An arginine on a helix of ORF060, a protein from Bacilli, lay at the heart of the site, where both chains of an antibody Fv met the target. Around it were hydrophobic side chains, several acidic residues and a lysine.

Target sequence, possibly one domain of the protein: MDTNKLKSKLVYNKIDPSTLLDSLKEKGINISKSSYYKRMRGEVEFSLSEIRSIADILELTPEEIMDIFFN

Starting antibody: VH: QVQLQQSGPGLVKPSQTLSLTCAISGDSITSKGSGWNWIRQSPSRGLEWLGRIGYYKRRRNDYALSVKSRITINPDTSKNQFSLQLNSVTPEDTAVYYCAREQISYYWAIDIWGQGTLVTVSS VL: DIQMTQSPSSLSASVGDRVTITCRASQTIIKLLAWYQQKPGKAPKLLIYAAKYLQSGVPSRFSGSGSGTDFTLTISSLQPEDFATYYCQQLFDIFTFGQGTKVEIK

This is the structural model for those sequences.
């Protein structure tokens, strides 16, 4: 995962971690703050449903999805 | 052009293992944008996704809950193939089995299907 | 599991008719829905991905719409070659398919 590209997209869209987690919860994805930071540190992989939901929230193109999550 | 060619026996006895192979041409099993799946179709259950091998280097396999205890899907990178093994089959496993490619470029939709293999589970 | 329910299960229509098939998900799948056409004895063929994008080579009379839980496939002017069964598939989590809609030409 390219964590810096993901952080850059979050900053550009003005989405902080709590806003992201609330948006994920609306899509049925429940991640605690501690679990989110484990993923951002690369200790745990995002699941495919998590990736798909983040991609929807950030309006990522297929190329951006591959560059961030499938490098 | 990309093609998926299936092989394997069409008749399996109850309690045995169903085994199929899918050969990939025109693409690589290691393509980072592709996922490799098995799907089956029967008159009673319709289309049923069985599982996917993990995306190259980064992903664990995913399996449908209904078959998770009995299914194994393995890549063979040197032959550019992937396989299905379904243990302890019953007549309810009778179906047409498809291998299939999913593409991130199509938001994970399945763009290429194998030709299908009818597998009958019968005494 | 996310259940996908198609309506109707079958329909008969005349050449030139507008045909509408619906698909409802048991929970939100955002836009992660694909439509497939299957003719007897053949593998399914991708028509539409991400609810609304037409696959290359698919005629423009096919269109898709919807997001969240409610999705529609429309054939604006039914042609004789459109006799087939149509399936929706959700791609949000573990993939699941609708039960299919058989389209018969009167």
């Amino acid at each position: 995962m390219d964590t810096n590209k993901l952080k850059s997209k979050l900053v550009y869209n003005k989405i902080d971690p709590s806003t992201l987690l609330d948006s994920l919860k609306e899509k049925g994805i429940n991640i605690s703050k501690s679990s989110y930071y484990k993923r951002m540190r690369g200790e745990v992989e995002f699941s495919l449903s998590e990736i798909r939901s983040i991609a929807d929230i950030l309006e990522l193109t297929p190329e951006e999805i591959m560059d961030i999550f499938f490098n | 052009q990309v093609q998926l060619q299936q092989s394997g026996p069409g008749l399996v006895k109850p309690s045995q293992t169903l085994s199929l192979t899918c050969a990939i041409s025109g693409d690589s099993i290691t393509s980072k944008g592709s996922g490799w799946n098995w799907i089956r179709q029967s008159p009673s259950r319709g289309l049923e996704w069985l599982g996917r091998i993990g995306y190259y280097k980064r992903r664990r396999n995913d399996y449908a809950l209904s078959v998770k205890s009995r299914i194994t899907i393995n890549p063979d990178t040197s032959k550019n193939q992937f396989s299905l093994q379904l243990n302890s089959v019953t007549p309810e496993d009778t179906a047409v089995y498809y291998c299939a490619r999913e593409q991130i470029s199509y938001y994970w939709a399945i763009d290429i299907w194998g030709q299908g293999t009818l597998v009958t589970v019968s005494s | 599991d996310i259940q996908m329910t198609q309506s109707p299960s079958s329909l008969s229509a005349s050449v030139g008719d507008r045909v509408t098939i619906t698909c409802r998900a048991s929970q939100t799948i955002i836009k992660l829905l694909a439509w497939y056409q299957q003719k007897p004895g053949k593998a399914p063929k991708l028509l539409i991905y991400a609810a609304k994008y037409l696959q290359s080579g698919v005629p423009s009379r096919f269109s898709g719409s919807g997001s969240g839980t409610d999705f529609t496939l429309t054939i604006s002017s039914l042609q004789p070659e459109d006799f087939a069964t149509y399936y929706c598939q959700q791609l949000f989590d573990i993939f699941t398919f609708g039960q299919g809609t058989k389209v018969e030409i009167k």

Every structure and binding outcome described here was computed, not measured. Antibody residues are marked heavy or light and numbered sequentially along each chain. Unmarked residues, such as that arginine, R52, belong to the target. Each design was built on the working design, the best one so far.

## Design 1: heavy G54->W

Heavy G54, in CDR-H2, had no steady contact with the target. In the model, tryptophan here rendered the antibody far less sticky. The new ring lay against F70, while heavy Y55 lost its own contact there, so the added bulk may have displaced a better arrangement.

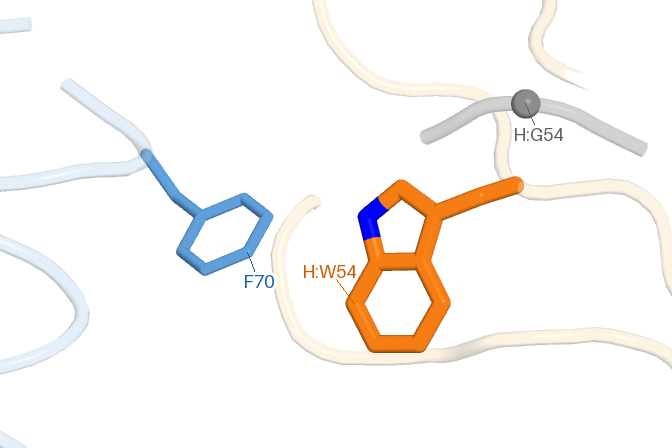
Heavy G54->W beside F70, with the old side chain in gray, the new one in orange and target residues in blue. Here and below, any dashes link polar atoms that lie close in one sampled model; the description keeps to bonds found in a majority of the models.

## Design 2: light I30->R

Light I30, in CDR-L1, rested against K27 and D56. The arginine variant was predicted to engage the target less strongly than the working design did. It formed a salt bridge with D56 but brought its positive charge close to K27, and light F92 lost a backbone hydrogen bond to R52. Those costs probably outweighed the new bridge.

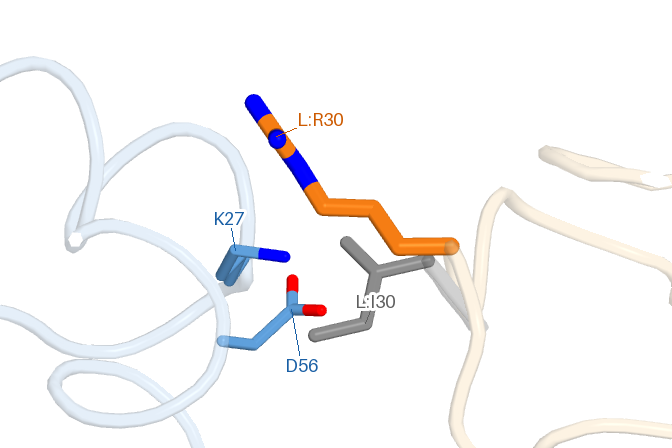
Light I30->R with K27 and D56, the old antibody laid onto the new pose.

## Design 3: heavy R58->H

Heavy R58, in CDR-H2, only grazed E45. Histidine was expected to have little effect on affinity. It settled against F70, apparently trading one marginal contact for another, and was not kept.

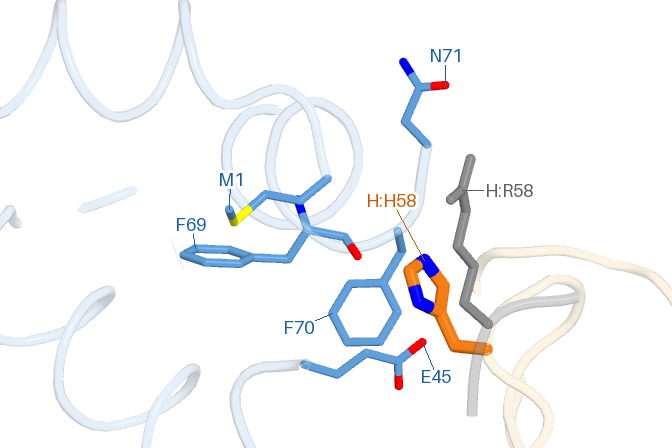
Heavy R58->H with E45, F69 and F70.

## Design 4: light L32->I

Light L32, in CDR-L1, leaned on R52. The isoleucine substitution greatly reduced predicted affinity. Isoleucine still touched R52, and light K31 even gained a salt bridge with D56, so the contacts did not explain the loss. Branching closer to the backbone may have suited this position poorly.

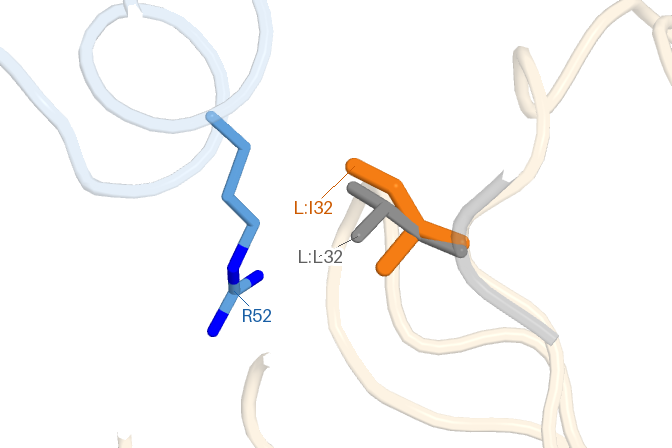
Light L32->I beside R52.

## Design 5: heavy Y56->L + light K31->R + light F92->S

Heavy Y56 had no consistent partner, and light K31 brushed D56. Light F92, in CDR-L3, lay against I29 and made a backbone hydrogen bond to R52. According to the prediction, the three changes made the antibody better at holding the target, and this became the working design.

Heavy L56 took over the F70 contact from heavy Y55. Light R31 met D56 through a salt bridge and a backbone hydrogen bond and lay along E59, while light S92 hydrogen-bonded to K27. In CDR-H3, heavy Y107 gained contacts with the L60 backbone and I65, and heavy W108 with A55. Arginine plausibly suited the acidic patch, but no single change could be credited.

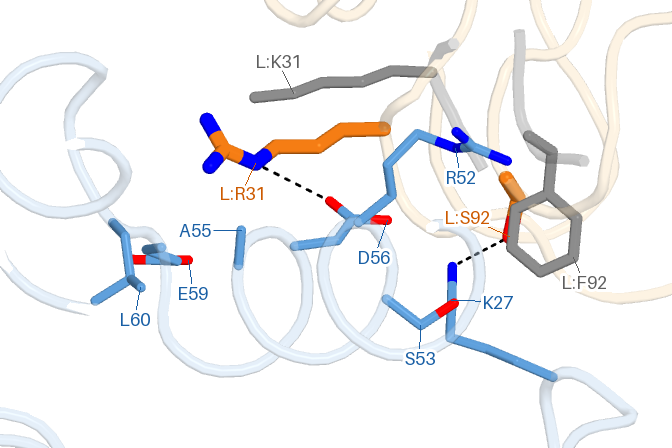
Light F92->S and light K31->R with K27, R52, D56 and E59.

## Design 6: heavy K32->L

Heavy K32, in CDR-H1, sat against M66. Leucine left the modelled antibody about as sticky as before and was not adopted. It only skimmed M66 and F70, suggesting that the lysine's contact had contributed little.

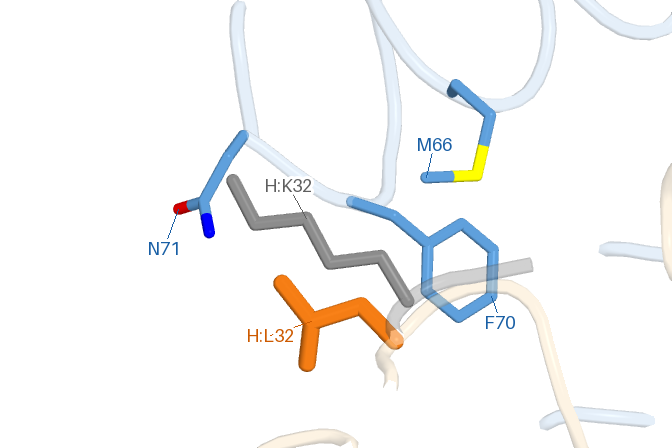
Heavy K32->L with M66, F70 and N71.

## Design 7: heavy L56->F + heavy R60->S + heavy S105->G

Heavy L56 touched F70, heavy R60 formed a salt bridge with E45, and heavy S105 grazed P62. The variant was computed to engage the target about as strongly as the working design, which stayed in place. The first two contacts vanished, but heavy Y55 returned to F70, heavy W108 reached I51, and light D93 gained a backbone hydrogen bond to R52. Gains and losses may have cancelled.

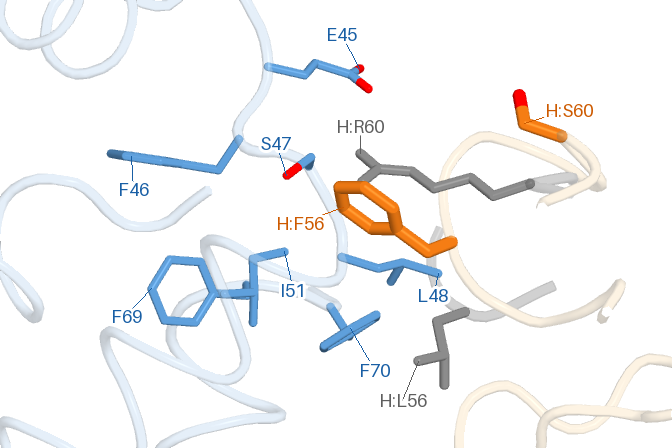
Heavy L56->F and heavy R60->S with E45, L48 and F70, the old antibody laid onto the new pose.

## Design 8: heavy R58->Y + light S92->F + light I94->K

In the working design, heavy R58 paired with E45, light S92 hydrogen-bonded to K27, and light I94 brushed S49 and R52. The expected effect on affinity was strongly detrimental. Heavy Y58 reached L48, I51, F70 and the F69 backbone, light F92 lay against K27 and I29, and light K94 found no steady partner. The new packing seemingly failed to repay the lost interactions, though the blame could not be divided.

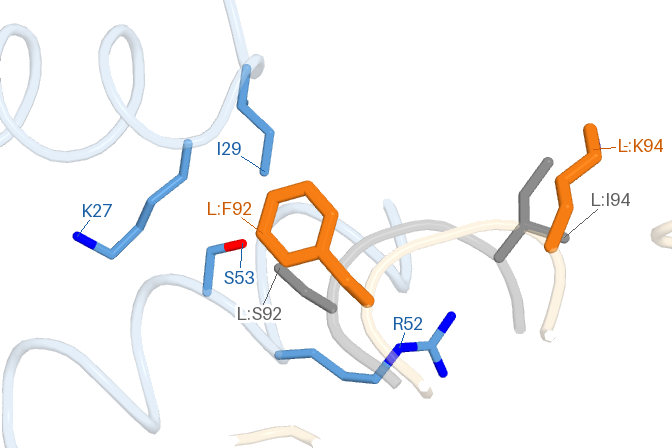
Light S92->F and light I94->K with K27, I29, R52 and S53.

## Design 9: heavy Y107->G

Heavy Y107 covered P62 and I65 and hydrogen-bonded to the L60 backbone. The glycine substitution sharply reduced predicted affinity, and the antibody could no longer be placed reliably on the target. Glycine removed both ring and hydroxyl and may have loosened the loop, which pointed to the tyrosine as an anchor.

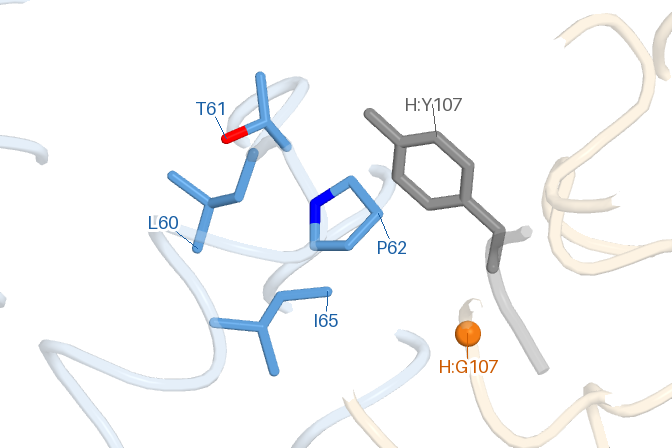
Heavy Y107->G with L60, P62 and I65.

## Design 10: heavy Y107->M + light L32->R + light S92->Y

Heavy Y107 contacted L60, P62 and I65, light L32 lay against R52 and D56, and light S92 bonded to K27. By the prediction, these changes made the antibody far worse at holding the target. No trustworthy complex emerged. Losing the tyrosine and putting a positive charge beside R52 were both plausible causes.

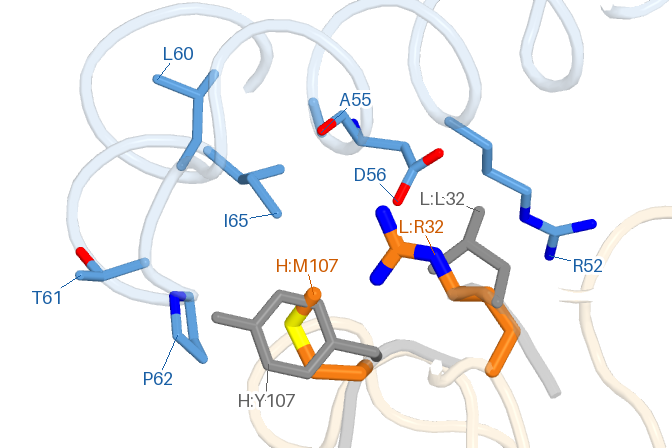
Heavy Y107->M and light L32->R with R52, D56, P62 and I65.

## Design 11: heavy L56->Y + heavy R60->G + light S92->L

The outgoing residues touched F70, E45 and K27, respectively. Replacing them rendered the modelled antibody less sticky. Neither new heavy residue held a contact, and light L92 only skimmed the surface. Hydrogen bonds from light R31 to D56 and light D93 to S49 disappeared along with the serine's, so a weakened polar network may have been responsible.

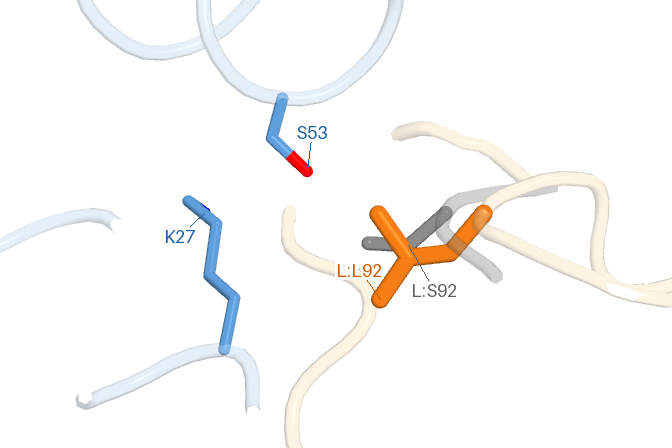
Light S92->L with K27 and S53.

## Design 12: heavy W108->P

Heavy W108 spanned R52, A55 and I65. The proline variant was predicted to engage the target far less strongly than the working design did, and its placement was too uncertain to interpret. Proline probably both removed a broad packing surface and distorted CDR-H3.

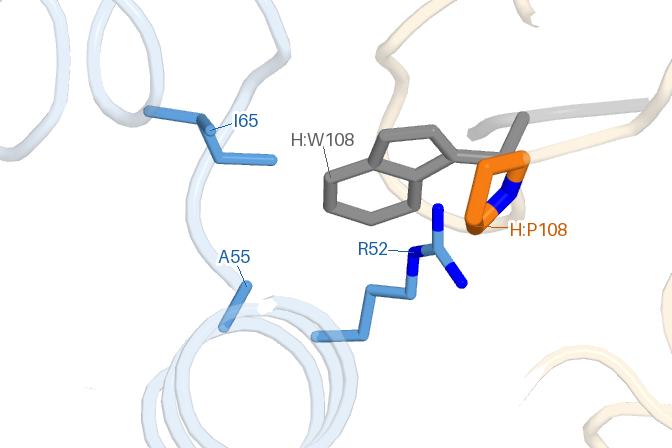
Heavy W108->P with R52, A55 and I65.

## Design 13: heavy R60->P + light R31->W + light I94->Y

Heavy R60 and light R31 formed salt bridges with E45 and D56, respectively, while light I94 grazed S49 and R52. The computed effect on affinity was severely detrimental. Heavy P60 and light Y94 made no lasting contact, and light W31 scarcely reached D56. Since design 7 had tolerated losing heavy R60, the light arginine was the likelier loss to matter, although proline could have done its own harm.

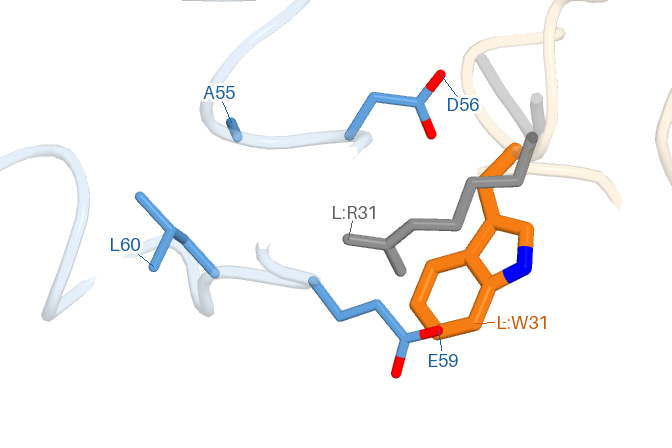
Light R31->W with A55, D56, E59 and L60.

## Design 14: light I30->L

Light I30 now rested on D56 and I57. The leucine substitution enhanced predicted affinity and entered the working design. Leucine kept both contacts and added K27. Next door, light R31 gained a salt bridge with E59 and a hydrogen bond to the D56 backbone, while across the interface heavy Y55 replaced heavy L56 on F70. Moving the branch outward may have seated CDR-L1 more closely, without the charge conflict of design 2.

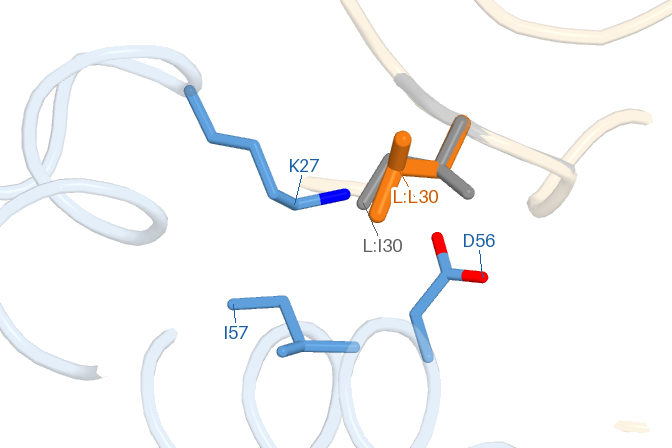
Light I30->L with K27, D56 and I57.

## Design 15: light R31->S

Light R31 bridged to both D56 and E59. According to the prediction, serine made the antibody far worse at holding the target. Only a backbone hydrogen bond to D56 survived at this position, and light L30 lost I57. Made alone, this change suggested that the arginine's reach and charge mattered.

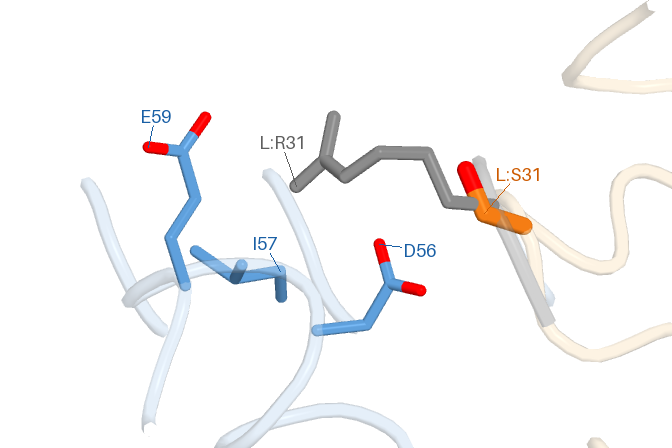
Light R31->S with D56, I57 and E59.

## Design 16: heavy S105->L + light L32->I + light S92->V

Heavy S105 brushed P62, light L32 touched R52 and D56, and light S92 hydrogen-bonded to K27 and S53. Together the changes rendered the modelled antibody much less sticky. It shifted on the target: light I32 kept only R52, light V92 lost the hydrogen bonds, and heavy L105 still hardly reached P62. Design 4 made the isoleucine a suspect, though the others may have contributed.

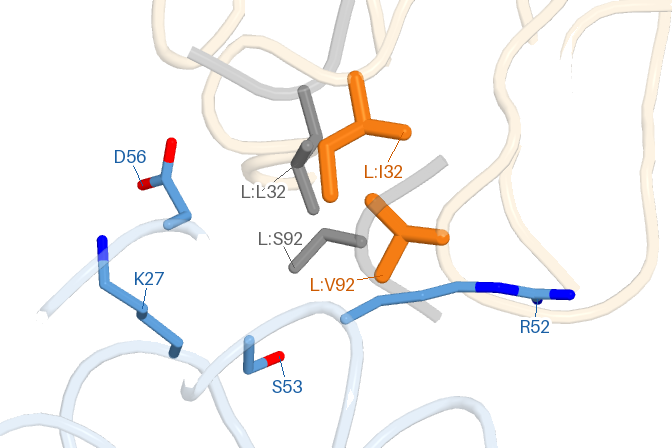
Light L32->I and light S92->V with K27, R52, S53 and D56.

## What the predictions favored

Design 14 was the best overall, carrying heavy Y56->L + light I30->L + light K31->R + light F92->S. Its interface was modelled with confidence, and it was predicted to bind better than the starting antibody.

Its sequence: VH: QVQLQQSGPGLVKPSQTLSLTCAISGDSITSKGSGWNWIRQSPSRGLEWLGRIGYLKRRRNDYALSVKSRITINPDTSKNQFSLQLNSVTPEDTAVYYCAREQISYYWAIDIWGQGTLVTVSS VL: DIQMTQSPSSLSASVGDRVTITCRASQTILRLLAWYQQKPGKAPKLLIYAAKYLQSGVPSRFSGSGSGTDFTLTISSLQPEDFATYYCQQLSDIFTFGQGTKVEIK

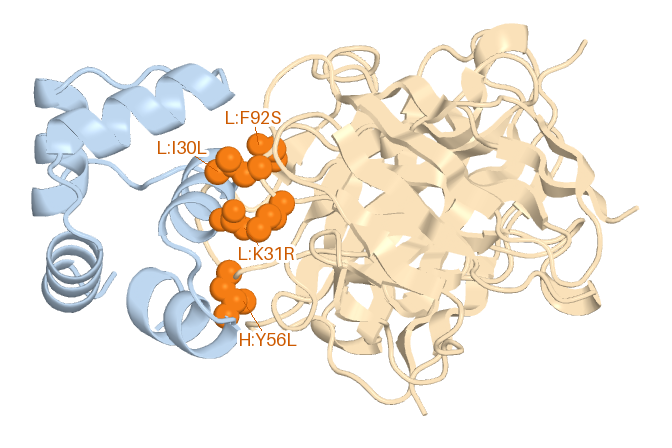
The whole final complex, with the target in pale blue, the antibody in pale orange and side chains that differ from the start as orange spheres.

The predictions favored large aromatics at heavy 107 and 108: tyrosine over P62 and I65, bonded to the L60 backbone, and tryptophan reaching from R52 to I65. Heavy I104, never varied, covered the adjoining hydrophobic surface. In CDR-L1 they favored leucine at light 30 beside K27, arginine at light 31 for D56 and E59, and leucine at light 32 against R52. A small, polar serine at light 92 accompanied the best results, although it was never tested alone.

They disfavored stripping away either CDR-H3 aromatic, removing the arginine at light 31, placing a positive charge at light 30, using isoleucine at light 32, and crowding heavy 54 with tryptophan. Some changes at heavy 32, 56, 58 and 60 were tolerated, but a new contact with F70 was not in itself enough to improve predicted binding.